Engineer: How does an antibody grip a mostly helical patch where greasy leucines and phenylalanines lie among charged side chains? It has to cover the nonpolar surface without burying a charge unpaired. The target is holo-ACP synthase from Elusimicrobia bacterium UBA7019.

Its sequence is: MNIGIDIEEIKRFQKLLKDKNFIELVFSRDEIEYCSSKKKNAVQHFAVRFAGKEAVWKAINKSKKLVITDISFKNSVLGKPEVYIKGKKASYIDISFSHNKTTVVAVAVSSK

The starting antibody Fv, numbered sequentially along each chain, is: VH: EVQLQQSGTVLARPGTSVKMSCKASGYDFEDKFMHWVKQRPGQGLEWIGSIIPELDLTNYKQKFKGKAKLTAVTSASTAYMEVNSLTNEDSAVYYCTRMDSDVGLDYWGQGTLVTVSA VL: DIQMTQTTSSLSASLGDRVTIGCRASQDISNRLNWYQQKPDGAVRLLIYYVDKLQSGVPSRFSGSGSGTHFSLTISNLEQEDIGTYFCHQEGPRTSTFGSGTKLEIK

Folding the sequences together gives this model.
């Protein structure tokens, strides 16, 4: 069992998300659609997914030669975030997101 | 005015590594991607990869993964590229160039010549 | 993998001529197409971005056109300073690809 955690300041992303190249490099089309739909709250939703990508990367070990841009998230029918690696669902990884007014945090746990 | 000043010519032996620098001025260094481009003698331009200095986030062309390493020191407004396990195929001019997301690669360094010979 | 093809590797023209350099993408690139000039001394500058937008400081005798997979750079009233190699460039979020270049010489 491997664990990864990452914390990010929300304000850090306010300027970065004005950069179209940054958004398209880091986030999947599905993530962009989901996060953008949150309007005023879009920034925190992008920030926590970036933290999630870092957390998953830390959890699944560098020997797999992954980069954080290979990692994406989709919500299940029940609204829970599910992890995708290079477009494939990674059921062996659990992810949890949390935030306050200024900060987001993500925790990833891998059974492998 | 935006300027990208690159480090000087390198003469290197096969199997060694080289680390070159790109010092930026005239803009907020952490706000833009820095890209790196290779040009072999008599050949065209080949994109290597990019870095977002604020996040230390890198993206590489597949053939350069593990071969090139991009880093940045925001306090010094300087980007670096290290090329390892040098061979004759690595002899080239290497450019750093700034990406403006609304425009493109709008400012280029003068290039760093790397020559690899036994 | 997107390939950018410039079938003309070198081109010779006279001062005052109108010159057109072509570029073809292996697939639709959503008009994310730029043109760069490399002078004989190695200096590179952006000329045209997003197919047809002129970069600040670039003479208006440079223009771009095209869409989809076929693109062109046109230089009207060719001047001595226009000697160099011209590259088209596909700008993508995860990769970028330069064409092989077209060397322009003046005779």
């Amino acid at each position: 069992m491997n664990i990864g955690i990452d914390i990010e300041e929300i304000k850090r992303f306010q300027k970065l998300l004005k950069d179209k190249n940054f958004i398209e490099l880091v986030f999947s089309r599905d993530e962009i659609e989901y996060c953008s739909s949150k309007k005023k709250n879009a920034v925190q939703h992008f920030a926590v997914r970036f933290a999630g990508k870092e957390a998953v990367w830390k959890a699944i070990n560098k020997s797999k030669k992954l980069v954080i841009t290979d990692i994406s998230f989709k919500n299940s029918v029940l609204g829970k975030p599910e992890v995708y690696i290079k477009g494939k669902k990674a059921s062996y990884i659990d992810i949890s997101f949390s935030h306050n007014k200024t900060t987001v945090v993500a925790v990833a746990v891998s059974s492998k | 005015e935006v300027q990208l000043q690159q480090s000087g010519t390198v003469l290197a032996r096969p199997g060694t590594s080289v680390k070159m620098s790109c010092k930026a001025s005239g803009y907020d260094f952490e706000d833009k991607f820095m890209h790196w481009v290779k040009q072999r003698p008599g050949q065209g331009l080949e994109w290597i990869g990019s870095i977002i200095p604020e996040l230390d986030l890198t993206n590489y062309k597949q053939k350069f993964k593990g071969k090139a390493k991009l880093t940045a020191v925001t306090s010094a407004s300087t980007a670096y590229m290290e090329v390892n396990s040098l061979t004759n195929e690595d002899s080239a001019v290497y450019y750093c160039t700034r990406m403006d997301s609304d425009v493109g690669l709008d400012y280029w360094g003068q290039g760093t010549l790397v020559t690899v010979s036994a | 993998d997107i390939q950018m093809t410039q079938t003309t590797s070198s081109l010779s023209a006279s001062l005052g001529d109108r010159v057109t350099i072509g570029c073809r993408a292996s697939q639709d690139i959503s008009n994310r197409l730029n043109w760069y000039q490399q002078k004989p001394d190695g200096a590179v500058r952006l000329l045209i971005y997003y197919v047809d937008k002129l970069q600040s400081g670039v003479p208006s005798r440079f223009s771009g056109s095209g869409s989809g997979t076929h693109f062109s750079l046109t230089i009207s009233n060719l001047e001595q300073e226009d000697i160099g190699t011209y590259f088209c460039h596909q700008e993508g979020p995860r990769t970028s690809t330069f064409g092989s270049g077209t060397k322009l010489e003046i005779k």

Analyst: Every structure and outcome here is computed rather than measured, and may be mistaken. At the start, heavy Phe33, Ile52, Leu55 and Leu57 cover a nonpolar patch that includes target Leu16, Phe22, Leu25, Phe50 and Ile68. Around it, heavy Asp31 pairs with target Lys15, and light Arg32 with target Glu24. I call antibody residues heavy or light, and compare each design with the best so far, the parent sequence.

Engineer: What's the likely effect of heavy Leu55 to Met with light Gln55 to His?

Analyst: Likely a gain in binding, so both changes enter the parent sequence. In CDR-H2, methionine keeps leucine's contacts with target Leu16, Phe22 and Phe50 and adds Arg12 and Phe13, while heavy Ile52 and Leu57 also pack more widely. Light 55 makes no steady contact either way. A flexible chain settling into the patch is plausible, but the changes aren't separated.

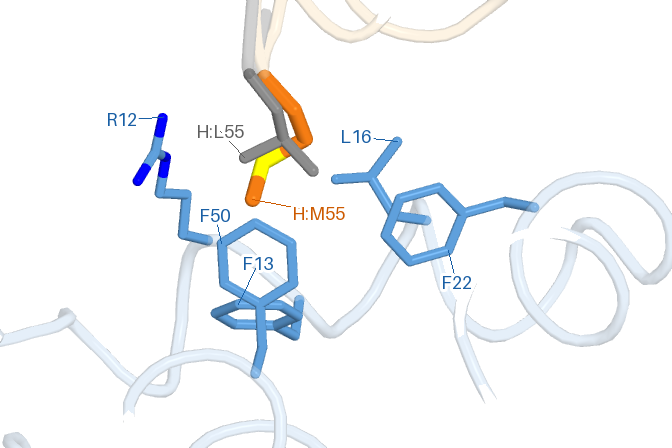
Heavy Leu55 to Met beside target Arg12, Phe13, Leu16, Phe22 and Phe50, with the old side chain gray, the new one orange and target residues blue. Throughout, dashed lines are the polar contacts of just the one model drawn; a bond that most other predictions lack is treated as absent in the text.

Engineer: Is the interaction likely to be reinforced by heavy Met55 to Leu with light Glu91 to Asp?

Analyst: No, likely undermined, with no reliable bound arrangement. Light Glu91, in CDR-L3, hydrogen-bonds to target Asn21 in the parent sequence, and the shorter aspartate may not reach. Leucine fits heavy 55 in the starting design, so I suspect the aspartate more.

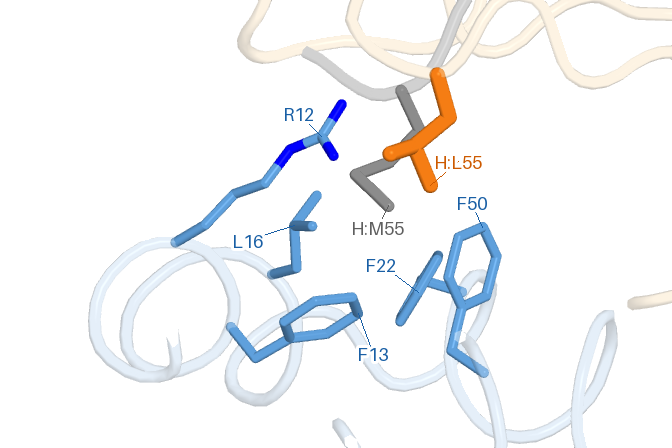
Heavy Met55 to Leu among target Arg12, Phe13, Leu16, Phe22 and Phe50.

Engineer: Does heavy Leu57 to Met with light Gly92 to Leu make it bind better?

Analyst: No, it's predicted to bind worse. Heavy 57 keeps target Ile68 but trades Phe22 and Leu25 for Val26 and Phe50, and the light Glu91 hydrogen bond disappears. Light 92 has no lasting contact before or after, though replacing glycine could strain its loop.

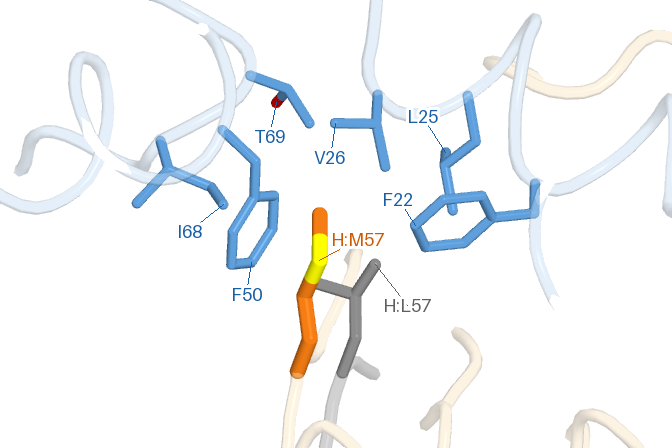
Heavy Leu57 to Met near target Phe22, Leu25, Val26, Phe50 and Ile68.

Engineer: Does binding rise after heavy Phe33 to Tyr with light Glu91 to Ser?

Analyst: No, it falls sharply in the prediction, and the model can't place the antibody with confidence. Heavy Phe33, in CDR-H1, lies against target Asn21, Phe22 and Leu25, where an added hydroxyl may be buried without a partner. Serine is probably also too short to replace light Glu91's bond to target Asn21.

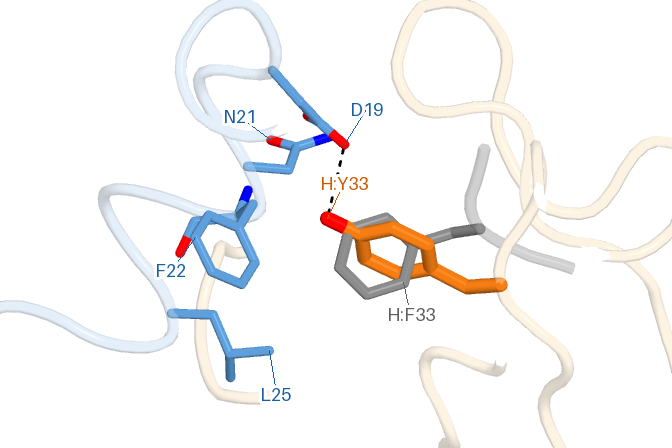
Heavy Phe33 to Tyr beside target Asn21, Phe22 and Leu25.

Engineer: Does heavy Ser101 to Gln with light Gly92 to Asn do anything to binding?

Analyst: Yes, it's expected to weaken it. Heavy 101, in CDR-H3, rests against target Asp19 before and after, and light 92 stays off the target. Light Arg94 gains backbone hydrogen bonds to target Glu24 and Phe27, but heavy Ile52 and Leu57 lose nonpolar packing, which may matter more.

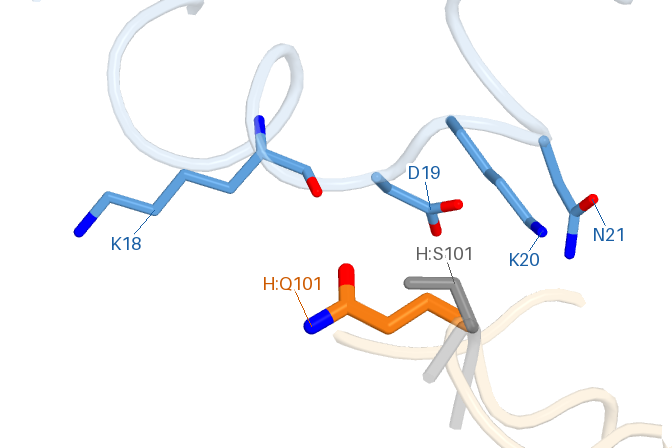
Heavy Ser101 to Gln near target Asp19, Lys20 and Asn21.

Engineer: What's the likely effect of light Pro93 to Arg with light Arg94 to His?

Analyst: Likely a large loss, with no dependable binding geometry. In the parent sequence, light Pro93 sits on target Glu24, and light Arg94 packs against target Leu25 and hydrogen-bonds to its backbone. The changes may sacrifice both proline's stiffness and arginine's reach.

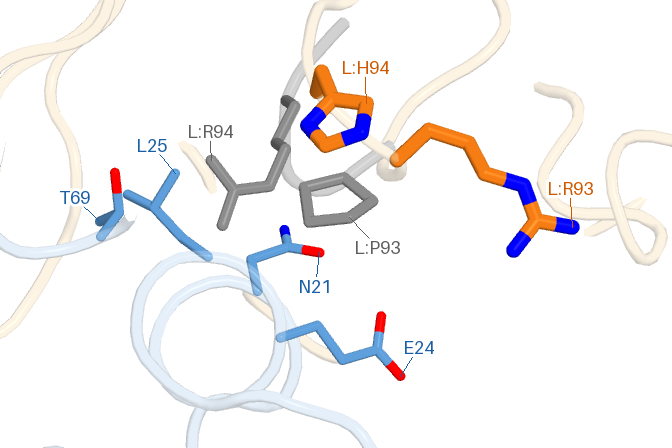
Light Pro93 to Arg and Arg94 to His, overlaid on the parent pose near target Glu24 and Leu25.

Engineer: Is the interaction reinforced by heavy Ser101 to Asp with light Glu91 to Asn?

Analyst: No, likely badly undermined, and the placement becomes uncertain. Aspartate would put a negative charge beside target Asp19, while the shorter asparagine may miss light Glu91's partner, target Asn21. Either could be responsible.

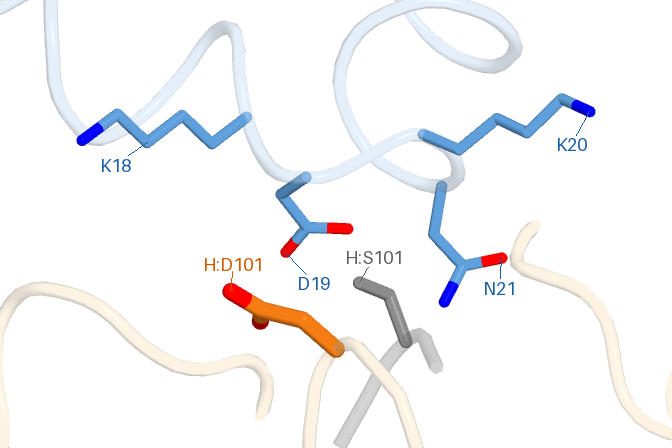
Heavy Ser101 to Asp near target Asp19, Lys20 and Asn21.

Engineer: Does heavy Phe33 to Leu with heavy Ser101 to Tyr bind better?

Analyst: No, modelled binding is far worse, with no trustworthy complex to inspect. Leucine lacks the flat ring that covers target Phe22 and Leu25, and tyrosine may crowd target Asp19.

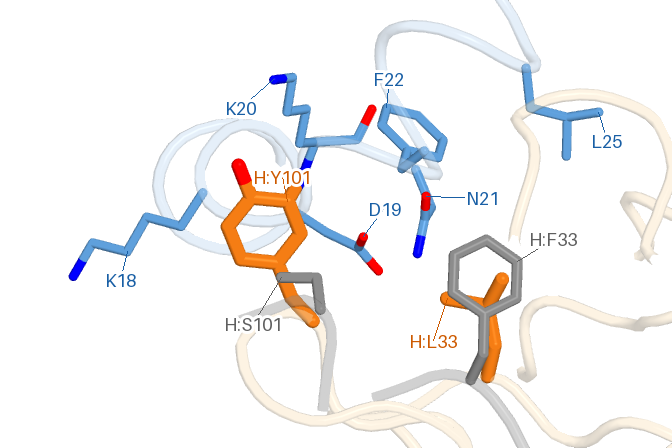
Heavy Phe33 to Leu and Ser101 to Tyr near target Asp19, Asn21, Phe22 and Leu25.

Engineer: Does binding rise after heavy Asp31 to Gln with heavy Ser101 to Tyr?

Analyst: No, it's predicted to fall steeply, again without a clear placement. Neutral glutamine can't keep heavy Asp31's salt bridge to target Lys15. But tyrosine at heavy 101 is common to this design and the previous one, so its bulk is also suspect.

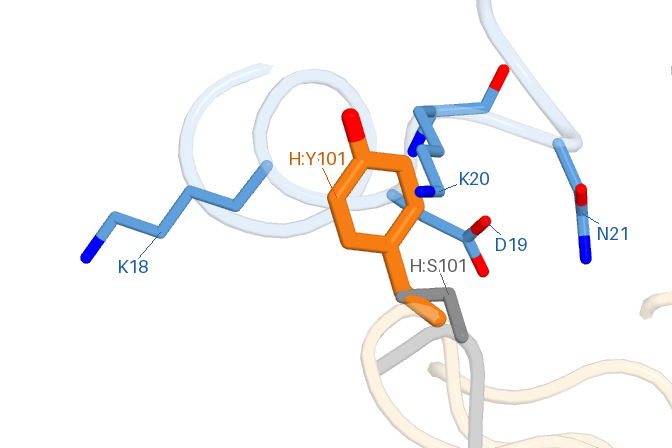
Heavy Ser101 to Tyr, overlaid on the parent pose near target Asp19, Lys20 and Asn21.

Engineer: Does heavy Glu54 to Gln with light Pro93 to Leu affect binding at all?

Analyst: Yes, it greatly weakens predicted binding and leaves the pose in doubt. Heavy Glu54 packs on target Arg12 and Leu16, and holds Arg12 by a salt bridge and a backbone hydrogen bond. Glutamine keeps the shape but drops the charge, while losing light Pro93 may loosen the loop over target Glu24.

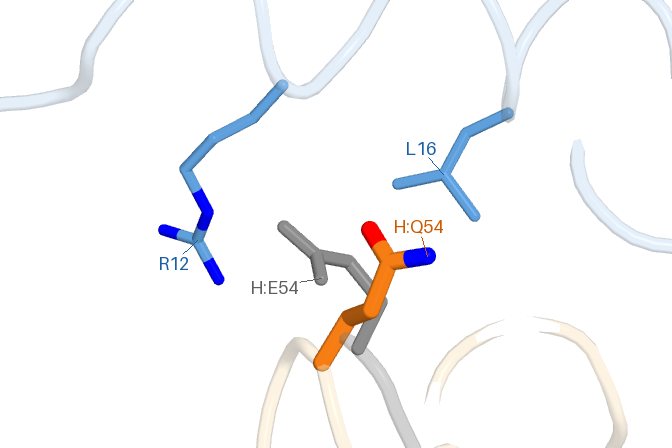
Heavy Glu54 to Gln beside target Arg12 and Leu16.

Engineer: What's the likely effect of heavy Ser101 to Glu with light Gly92 to Ala?

Analyst: Likely a large loss, with no convincing docked structure. Glutamate may repel target Asp19, since the similarly sized but neutral glutamine keeps that contact. Light Gly92 has no steady target contact, so any cost there is probably indirect.

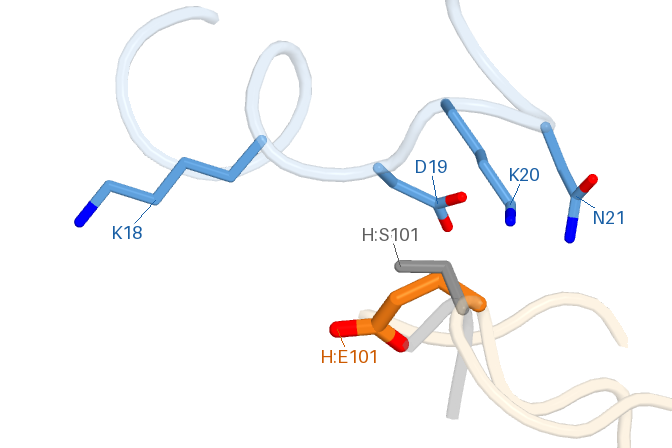
Heavy Ser101 to Glu near target Asp19, Lys20 and Asn21.

Engineer: Is the interaction reinforced by heavy Ser101 to Asn with light Pro93 to Asn?

Analyst: No, likely severely undermined, and the geometry is unresolved. Both replacements are neutral, so repulsion can't explain it. Asparagine may fit poorly against target Asp19, or the light loop may need its proline to sit on target Glu24.

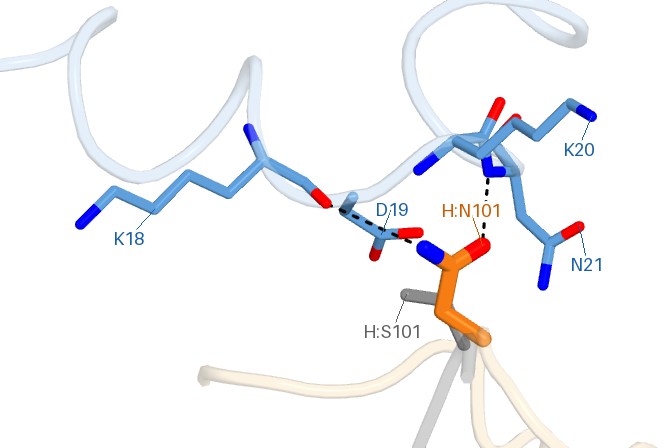
Heavy Ser101 to Asn near target Asp19, Lys20 and Asn21.

Engineer: Does heavy Asp31 to Tyr with heavy Met55 to Leu bind better?

Analyst: Yes, predicted binding goes up greatly, and both changes join light His55 in the parent sequence. Heavy Tyr31, in CDR-H1, gives up the salt bridge but packs on target Lys15 and now Leu16. Heavy Leu55 touches the same target residues as methionine, so that reach doesn't require the longer chain. Covering nonpolar surface with a ring may outweigh an exposed ion pair, though tyrosine's share isn't isolated.

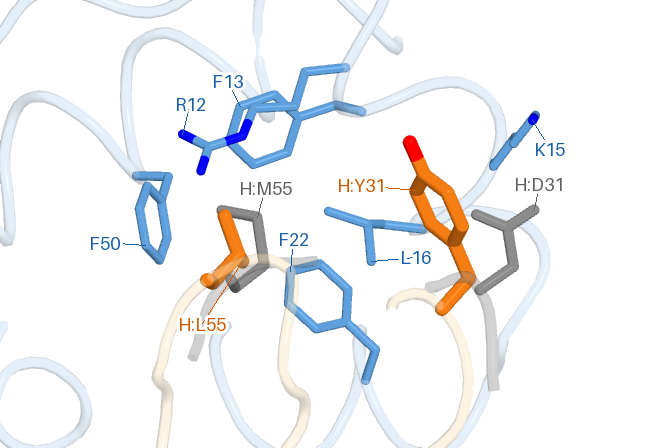
Heavy Asp31 to Tyr and Met55 to Leu near target Lys15, Leu16, Phe22 and Phe50.

Engineer: Does binding rise after heavy Ile52 to Val with heavy Leu57 to Tyr?

Analyst: No, it's computed to drop sharply, with no credible pose. Valine may fall short of target Leu16, which heavy Ile52 touches, and tyrosine may overfill heavy Leu57's place against target Phe22 and Ile68.

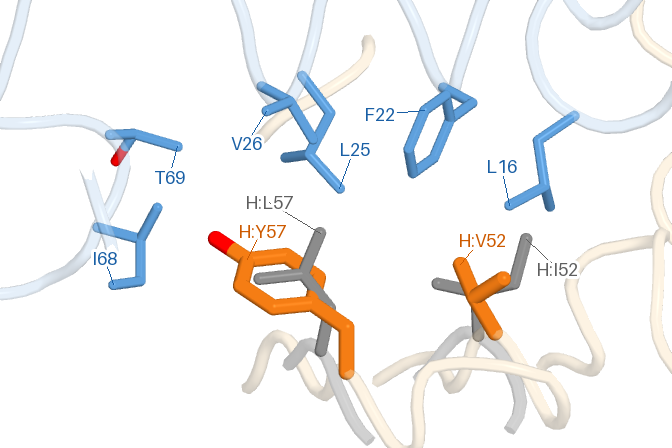
Heavy Ile52 to Val and Leu57 to Tyr near target Leu16, Phe22 and Ile68.

Engineer: Does heavy Tyr31 to Phe with heavy Glu54 to Phe do anything to binding?

Analyst: Yes, it's expected to weaken it greatly. Heavy Phe31 keeps tyrosine's contacts. Heavy Phe54 still lies on target Arg12 and Leu16, but the salt bridge and backbone hydrogen bond to Arg12 vanish. Heavy Glu30 pairs with that arginine instead, apparently without compensating. Position 54 is the likelier cause.

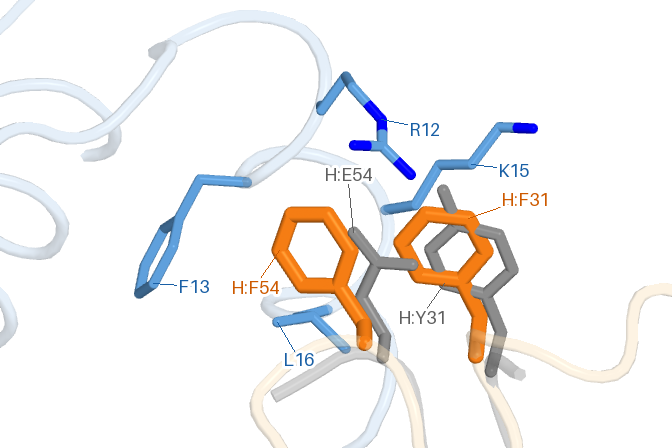
Heavy Tyr31 to Phe and Glu54 to Phe near target Arg12, Lys15 and Leu16.

Engineer: What's the likely effect of heavy Phe33 to Tyr with heavy Ser101 to Thr?

Analyst: Likely a large loss, with the placement uncertain. Heavy Ser101 hydrogen-bonds to target Asp19 in the current parent sequence, and threonine's extra methyl may disturb that. Tyrosine at heavy 33 again accompanies a steep decline, consistent with a hydroxyl fitting poorly near target Phe22 and Leu25.

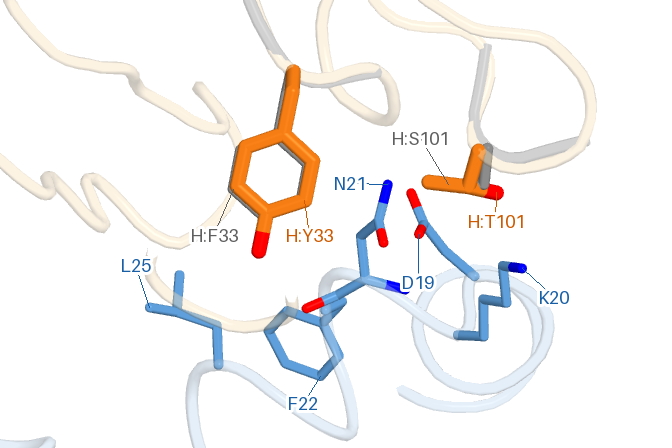
Heavy Phe33 to Tyr and Ser101 to Thr, overlaid on the parent pose near target Asp19, Phe22 and Leu25.

Engineer: Is the interaction reinforced by heavy Leu57 to Ile with heavy Met99 to Glu?

Analyst: No, likely strongly undermined. Isoleucine keeps target Ile68 but swaps Phe22 for Phe50. In CDR-H3, heavy Met99 only grazes target Asn21; glutamate hydrogen-bonds to it but brings a negative charge close to target Asp19. That repulsion may outweigh the new bond.

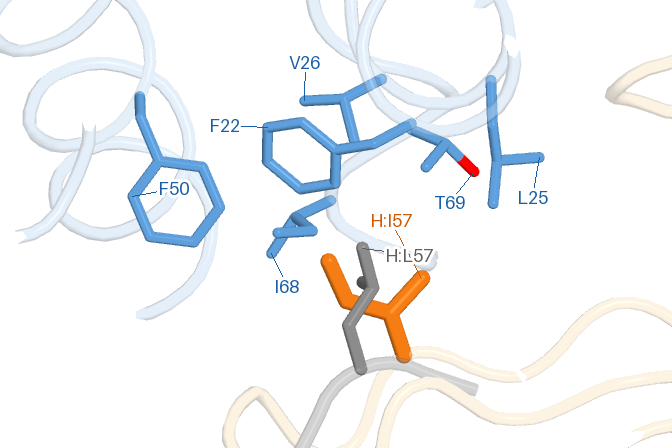
Heavy Leu57 to Ile near target Phe22, Phe50 and Ile68.

Engineer: Does heavy Tyr31 to Gln with heavy Met99 to Gln bind better?

Analyst: No, it's predicted to bind worse. Heavy Gln31 still meets target Lys15 and Leu16, and heavy 99 still only brushes target Asn21. Heavy Leu55 loses target Arg12, while light Pro93 gains target Leu25. The contacts don't clearly explain the decline, though glutamine offers less nonpolar surface than a ring.

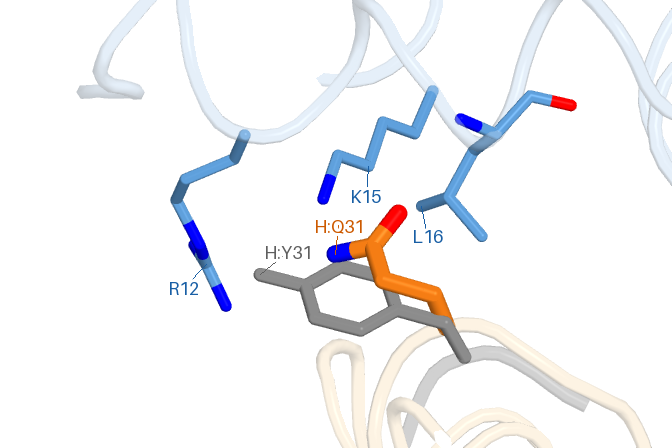
Heavy Tyr31 to Gln near target Arg12, Lys15 and Leu16.

Engineer: Which design comes out best overall?

Analyst: The one that differs from the start by heavy Asp31 to Tyr and light Gln55 to His, with leucine back at heavy 55. It's predicted to bind far better than the start, with moderate confidence in the interface.

Its sequence is: VH: EVQLQQSGTVLARPGTSVKMSCKASGYDFEYKFMHWVKQRPGQGLEWIGSIIPELDLTNYKQKFKGKAKLTAVTSASTAYMEVNSLTNEDSAVYYCTRMDSDVGLDYWGQGTLVTVSA VL: DIQMTQTTSSLSASLGDRVTIGCRASQDISNRLNWYQQKPDGAVRLLIYYVDKLHSGVPSRFSGSGSGTHFSLTISNLEQEDIGTYFCHQEGPRTSTFGSGTKLEIK

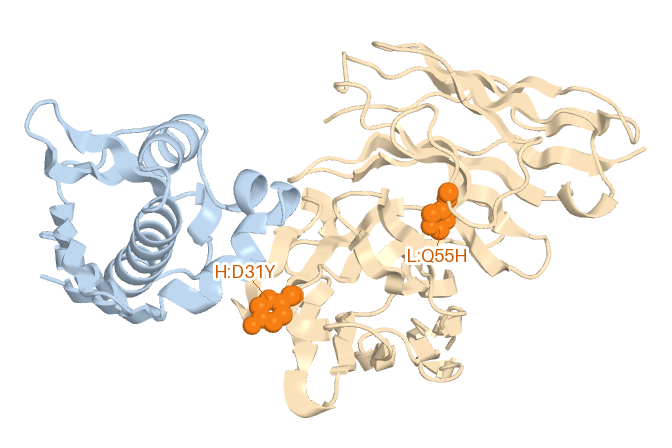
The whole final complex, with the target pale blue, the antibody pale orange and side chains that differ from the start as orange spheres.

Engineer: So what does this target want from a binder?

Analyst: The predictions favor a closely fitted nonpolar core, with heavy Phe33, Ile52, Leu55 and Leu57 covering the patch around target Leu16 and Phe22. Methionine also fits at heavy 55. At the rim, they favor tyrosine at heavy 31 over target Lys15 and Leu16, an acid at heavy 54 for target Arg12, and a small serine at heavy 101 for target Asp19. Light Arg32, Pro93 and Arg94 hold the edge at target Glu24 and Leu25.

They disfavor acids near target Asp19, extra bulk at heavy 101, and reshaping heavy 33 or 57. Replacing light Glu91, Gly92 or Pro93 also accompanies predicted losses, although Glu91's hydrogen bond isn't among the final contacts. Since the changes all come in pairs, each single-position preference remains an inference.